The target is a DUF6894 domain-containing protein from Methylobacteriaceae.

Target sequence: MARYFFDIHDGADLRDEVGREIGDPLALRREALRVMTALMAAEAEDSQDSTLVLTVRNETGDGVMTIRLVCQIDDR

Starting nanobody binder, numbered sequentially along the chain: EVQLVESGGGLVQPGRSLTLSCAASGFTFPLSLMGWYRQAPGKQRELVAAIVVWTRLYADSVKGRFTISRDNAKNSIYLQMNSLRPEDTALYYCAAVEAGSNEGYWGQGTQVTVSS

Folding the sequences together gives this model.
């Protein structure tokens, strides 16, 4: 178990000050993706092009994973 | 059907505190997100604080002043807002996302006004 922090940029900076203990690399990837998809679902109501960026930090502050999820709406 | 009921808004002086509450009911699957967004007139709605899965996120503008908490027995979240500033004036919305369905839900909003 190691503690990881999930920081998010959704147009503004959102910082995870508490973190969570995660036991293995596959669980870390899964939890990061679950966080990203939940945020996208909540923010879908605002109907704007968006990029969500999640950065996973370890206990020493090093970034160990970055996930980018892009919503681009092309219609007319 | 998922329902979110907000309470705790009001008019307060700068430097004072408020606690917002949001109770969730009607969900079939666990909620993967519960949190607070706010929207001031003429601005985009922004996330203030949320529990996403198990991660707690705070906007930099409220870090150190606001604390989100969850009471699982009551299916409720709370936002403790300390050291309130005029720029915290906004309509505060409770939001939730149901795991599995990935559907998002919003409350009607509770007004917080910080003014002398």

Structures and outcomes alike are computed rather than measured, with the effect of each substitution inferred from a prediction of the complex.

The first candidate takes the starting nanobody as its template and makes the substitution L57M in CDR2, where the leucine rests against target I8 and D16. The change is predicted to impair binding. No reliable pose emerges, so the methionine's contacts are unknown. Both side chains are hydrophobic, which suggests that the branched shape of leucine matters here.

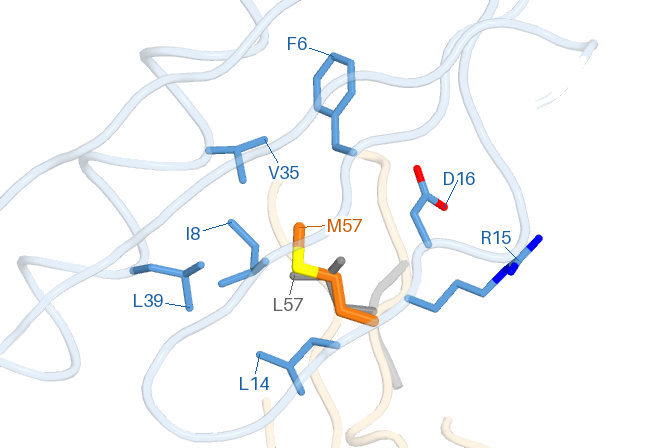
L57M near target F6, I8, L14, R15, D16, V35 and L39, with the old side chain gray, the new one orange and target residues blue. In every panel, a dashed line is a polar contact in that particular model; the description keeps to bonds found in a majority of the models.

L33I/V52T/V97H alters all three CDRs where they meet a target helix. Binder L33 in CDR1 touches target A38, L39 and A42, binder V52 in CDR2 touches V35 and L39, and binder V97 in CDR3 touches A38, A41 and A42. This candidate ranks lower than the template and cannot be placed with confidence. Threonine and histidine may be too polar for this surface, but no single substitution can be blamed.

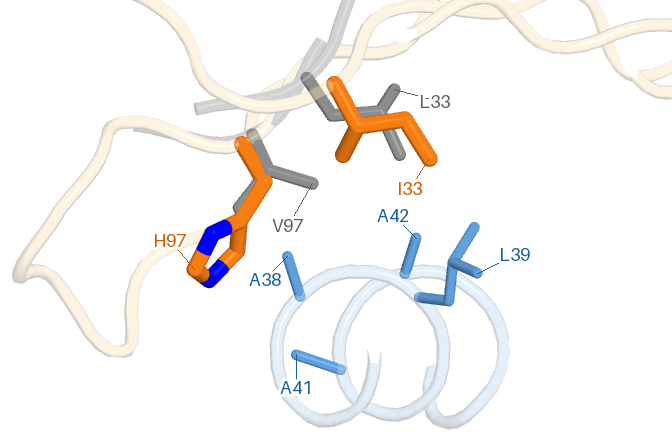
L33I and V97H beside target A38, L39, A41 and A42.

V97W puts the largest side chain in place of the valine that lies on target A38, A41 and A42. Predicted affinity is lower, and the binding pose is uncertain. Alanines let a partner come very close to the helix backbone, so an indole ring may simply need more room than there is.

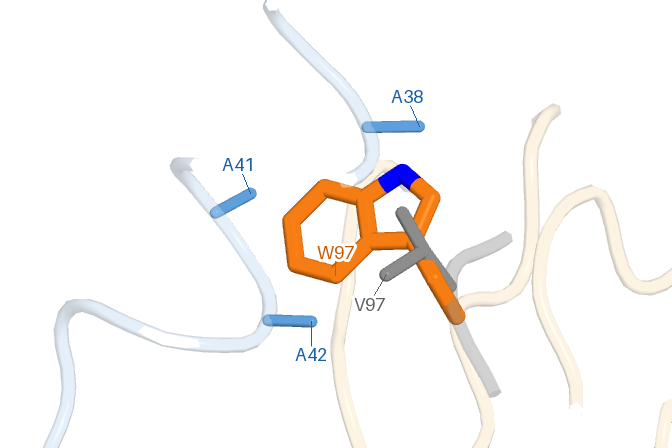
V97W with target A38, A41 and A42.

V97N replaces the same valine, over the same target alanines, with a polar residue of similar size. It is expected to reduce affinity, and again there is no dependable structure to inspect. Size is probably only part of the requirement: a buried amide needs hydrogen-bond partners, which alanine methyl groups cannot supply.

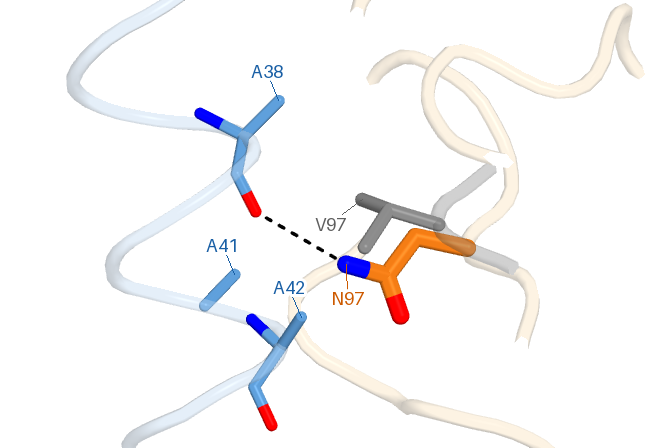
V97N with target A38, A41 and A42.

In CDR1, L33Y exchanges the leucine that covers target A38, L39 and A42 for an aromatic residue. The substitution is predicted to be harmful and leaves the arrangement of the complex unresolved. A long, rigid ring with a hydroxyl tip plausibly fits this close contact less well than leucine does.

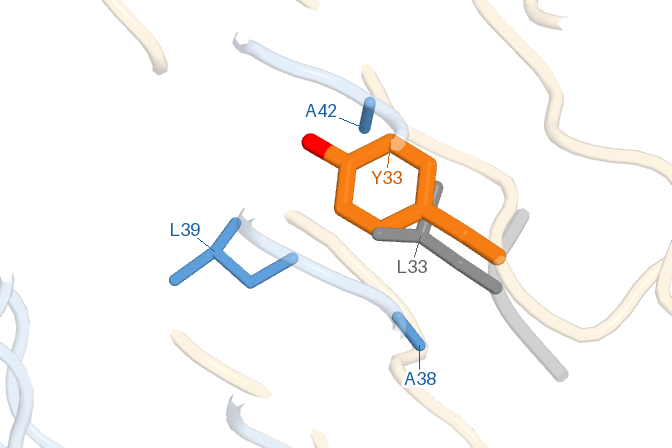
L33Y facing target A38, L39 and A42.

V52W/W54D/L57M concentrates on CDR2. In the template, V52 meets target V35 and L39, and L57 meets target I8 and D16. Binder W54 lies against target F6, R20, I22 and E31 and hydrogen-bonds to that glutamate. The combination ranks lower, with no trustworthy pose. L57M is unfavorable by itself, so the result says little about the other two substitutions.

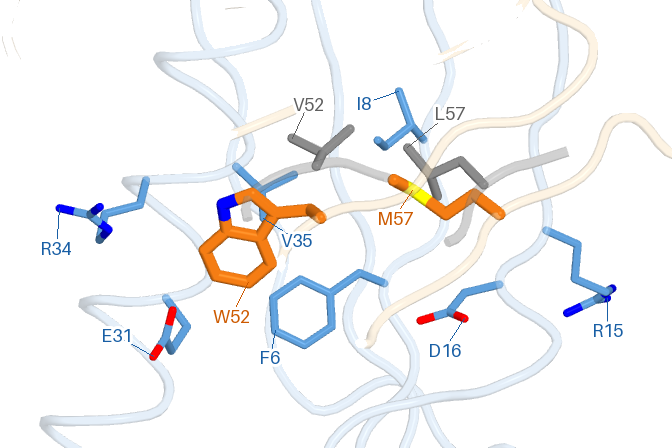
V52W and L57M among target F6, I8, R15, D16, E31, R34 and V35.

L33I/V53A/Y58H changes the leucine over target A38, L39 and A42, along with two CDR2 residues. Binder V53 touches target R34 and V35, and binder Y58 makes a backbone-to-backbone hydrogen bond with target R15. Together the changes are predicted to impair binding, and the new contacts cannot be assigned. L33I has now appeared in two lower-ranked candidates, hinting that branching next to the backbone fits poorly, although neither isolates it.

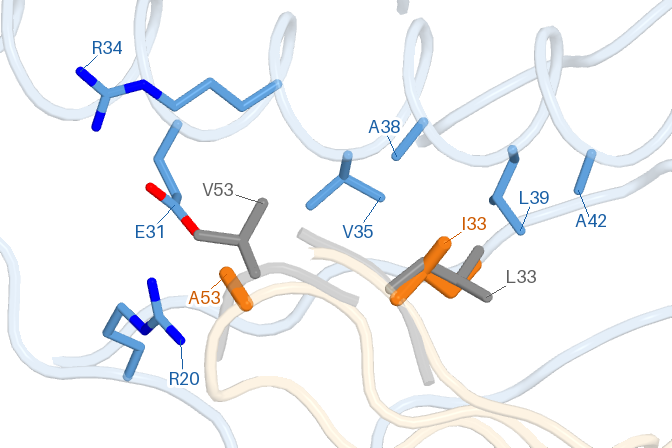
L33I and V53A with target R20, E31, R34, V35, A38, L39 and A42.

S32K/Y58F/V97I involves a CDR1 serine that only grazes target A38, the tyrosine paired through its backbone with target R15, and the valine on the alanine patch. Affinity is expected to fall, and no convincing pose is found. The lysine might be repelled by target R34, or the isoleucine might crowd the helix, but these possibilities cannot be separated.

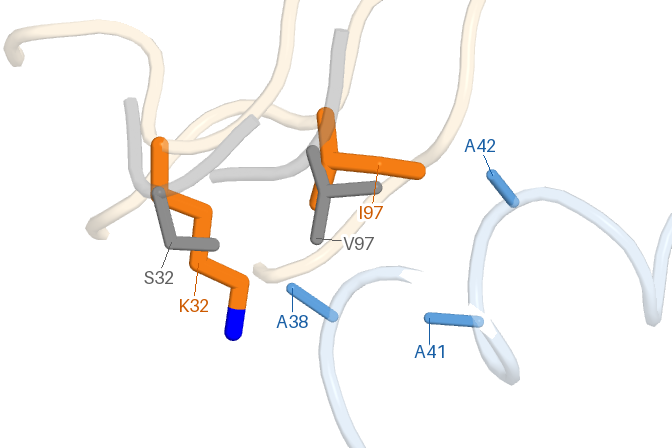
V97I and S32K near target A38, A41 and A42.

Y58K changes only the CDR2 residue whose backbone bonds to target R15. It is predicted to be harmless, ranking about level with the template, which stays as it is. The lysine keeps the backbone bond, while binder L57 gains contact with target L14 and binder V53 loses target V35. A main-chain bond needs no particular side chain, which may explain why the ring is dispensable.

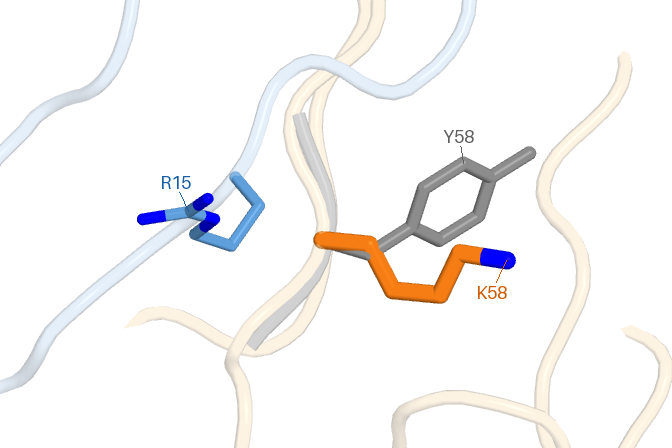
Y58K alongside target R15.

In CDR3, N102V replaces an asparagine that makes only glancing contact with target T37 and A41. This substitution is predicted to improve binding, and the candidate becomes the template. The valine itself hardly reaches A41, but its neighbors adjust. Binder G104 gains a backbone-to-backbone hydrogen bond with target A41, binder E103 comes near the like-charged target E45, and binder W106 loses contact with E45. The benefit therefore seems indirect, perhaps arising from how the loop settles against the helix.

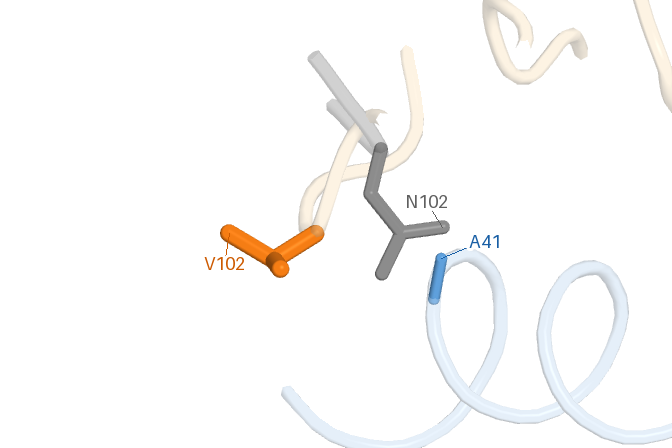
N102V near target A41, with the old binder laid onto the new pose.

G104T adds a side chain to the CDR3 glycine whose backbone now bonds to target A41. The candidate ranks below the new template. Threonine hydrogen-bonds to the backbone of A41 and touches target A42, and binder E103 is no longer close to target E45, but binder V52 loses target L39. Glycine may allow a closer seating on the helix that is worth more than the added local contact.

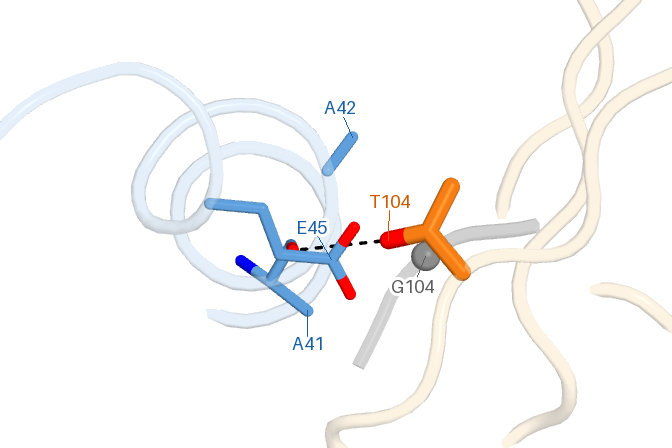
G104T with target A41, A42 and E45.

S32D/W54E/V97G introduces two acids and removes a side chain. In the current template, S32 skims target A38, W54 leans on target R20, and V97 sits on target A41 and A42. Predicted affinity is essentially unchanged, so the template is retained. Binder D32 and E54 form salt bridges with target R34 and R20, respectively. Meanwhile G97 scarcely reaches the alanines, and binder V52 and V53 lose target L39 and V35, respectively. New charge pairs may be offsetting poorer hydrophobic packing.

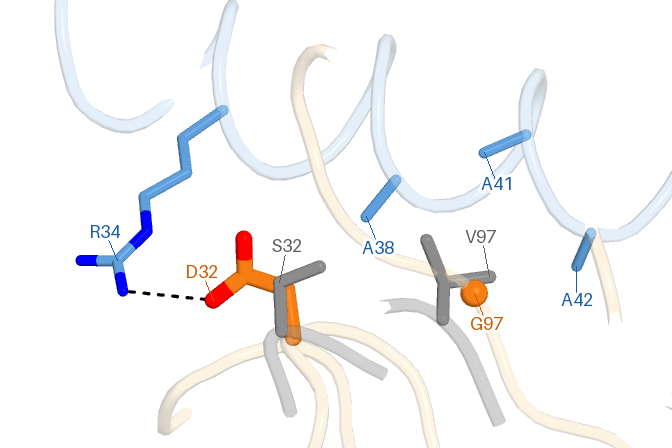
V97G and S32D with target R34, A38, A41 and A42.

Y58W enlarges the aromatic residue whose main chain pairs with target R15. It is expected to reduce affinity. The backbone bond survives, and binder L57 even gains contact with target L14, so the modelled contacts do not explain the drop.

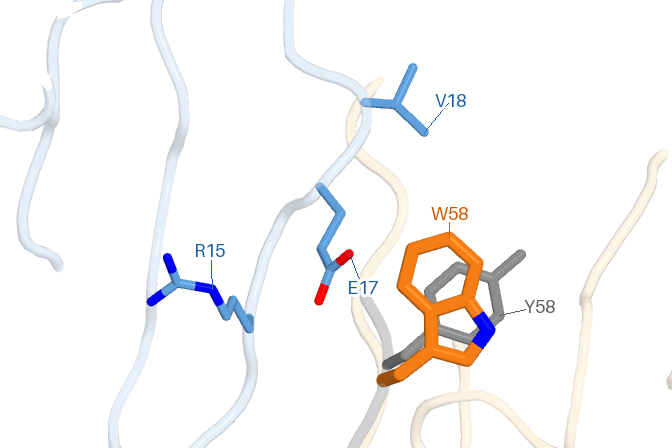
Y58W beside target R15, E17 and V18.

W54E, now on its own, replaces the CDR2 tryptophan that leans on target R20. The substitution is predicted to be helpful and joins N102V in the template. Glutamate still lies against R20 and adds a salt bridge to it, with no contacts changing elsewhere. An opposite charge appears to suit this arginine better than an aromatic ring does. The earlier level result for S32D/W54E/V97G shows how a combination can hide a favorable substitution.

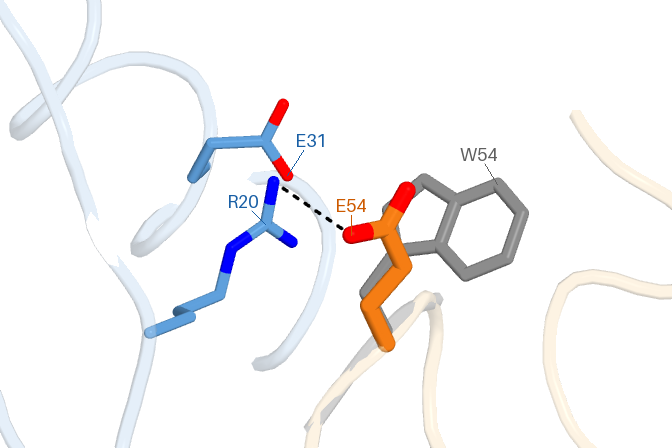
W54E with target R20 and E31.

Y58R puts a long, positively charged side chain on the residue that shares a backbone bond with target R15. Predicted affinity is higher, and the substitution is carried forward. Arginine preserves that bond and forms a salt bridge with target E17. In the binder framework, D60 now presses against target D13, while K63 no longer packs against E17. The charge pair is a likely contributor. Lysine made no such bridge on an earlier template, so the reach and shape of arginine may matter as well as its charge.

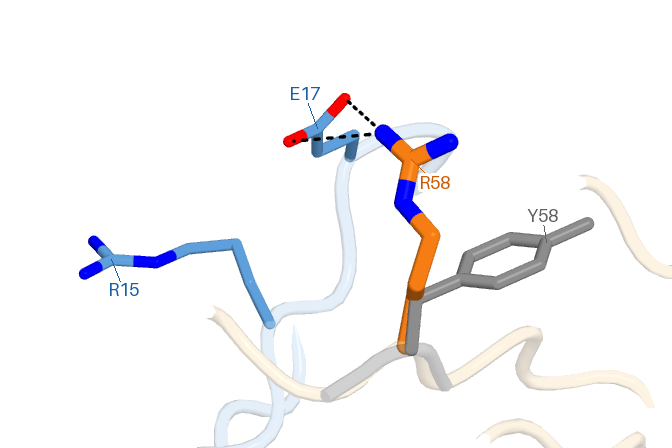
Y58R with target R15 and E17.

S32D alone changes the CDR1 serine that lightly brushes target A38. The candidate ranks about the same as the template and is not adopted. Aspartate does form a salt bridge with target R34. Charged groups give up favorable contacts with water when they pair, and here that cost may cancel the gain.

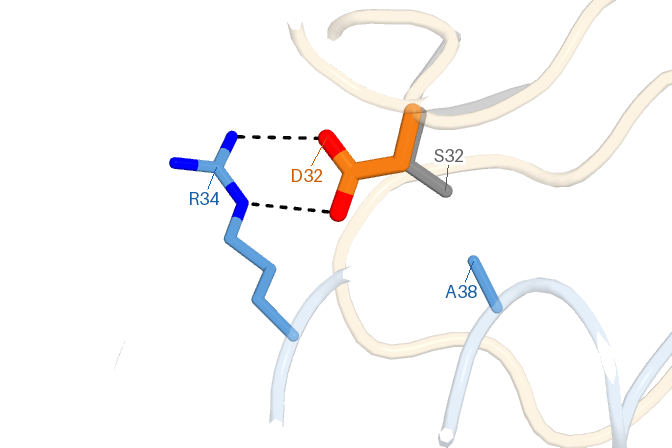
S32D near target R34 and A38.

E103D shortens a CDR3 glutamate that has only marginal contact with target A41. It is predicted to be neutral, and the template keeps its glutamate. The aspartate lies near the like-charged target E45, and binder G104 loses its backbone bond to A41. Both changes look unfavorable, so the contacts do not account for the level result, and they caution against giving that one bond too much weight.

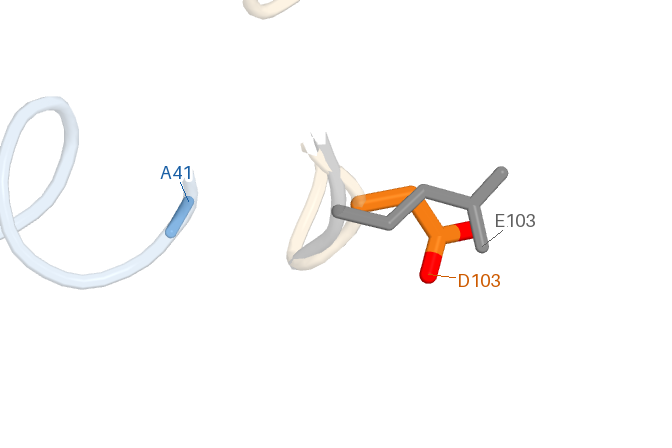
E103D beside target A41.

V97L lengthens the CDR3 side chain resting on target A41 and A42 while keeping it hydrophobic. The change is predicted to impair binding. Leucine contacts target A38 and A41, and binder L33 shifts from A38 to A42. Binder V52 also loses target L39, and binder G104 loses its bond to A41. One extra carbon seems enough to disturb the packing along the helix, in keeping with the outcome for tryptophan at this position.

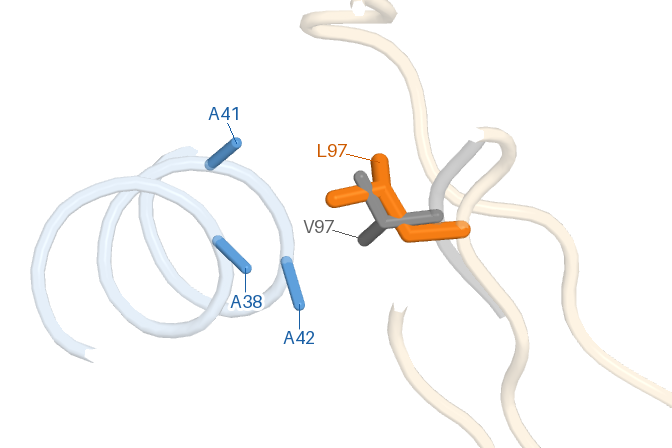
V97L against target A38, A41 and A42.

S32D/R56V/E103W changes one loosely engaged residue in each CDR. Binder S32 grazes target A38, binder R56 skims the target stretch from R15 to V18, and binder E103 just reaches target A41. The combination is expected to enhance affinity and becomes the template. D32 forms its salt bridge with target R34, V56 settles against target V18, and W103 makes only faint contact with target A41 and E45. Binder V53 loses target V35. Since S32D alone was neutral, the gain probably involves the new hydrophobic contact at 56, the removal of an acid near E45, or both, but neither substitution is tested separately.

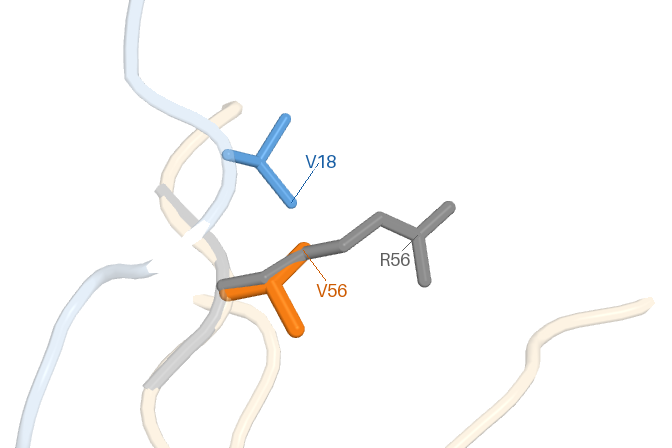
R56V next to target V18.

The best design overall carries S32D/W54E/R56V/Y58R/N102V/E103W. It ranks far higher than the starting nanobody, and its interface is predicted with confidence.

Final sequence: EVQLVESGGGLVQPGRSLTLSCAASGFTFPLDLMGWYRQAPGKQRELVAAIVVETVLRADSVKGRFTISRDNAKNSIYLQMNSLRPEDTALYYCAAVEAGSVWGYWGQGTQVTVSS

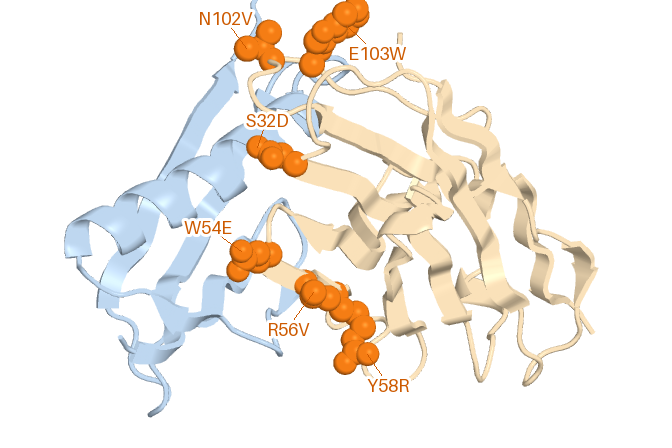
The whole final complex, with the target pale blue, the binder pale orange and the side chains that differ from the start as orange spheres.

The predictions favor a binder that meets the target helix with compact hydrophobic side chains. Binder L33, V52 and V97 together cover target V35, A38, L39, A41 and A42. The evidence is clearest at position 97, where valine ranks above the larger leucine and tryptophan and the polar asparagine. Nearby, valine is preferred to asparagine at 102, apparently through its effect on the loop, and glycine at 104 bonds to the backbone of target A41.

Along the target segment from D13 to V18, the favored design makes backbone hydrogen bonds from R58 and D60. Around them, binder L47 lies on target L14, T55 on target D16, L57 on target I8 and D16, and V56 on target V18. Arginine is the best-ranked residue tried at 58, although in the final model the salt bridge to target E17 comes from binder K63.

Around this core, the predictions favor complementary charges, most clearly glutamate at 54 opposite target R20. Aspartate at 32 pairs with target R34 but brings no predicted gain alone. The framework adds a hydrogen bond from Y37 to target E43 and a salt bridge from R45 to target D46, though neither position is varied. The substitutions to avoid are those that add bulk or polarity over the alanine patch at 33 and 97, along with methionine at 57, tryptophan at 58 and threonine at 104.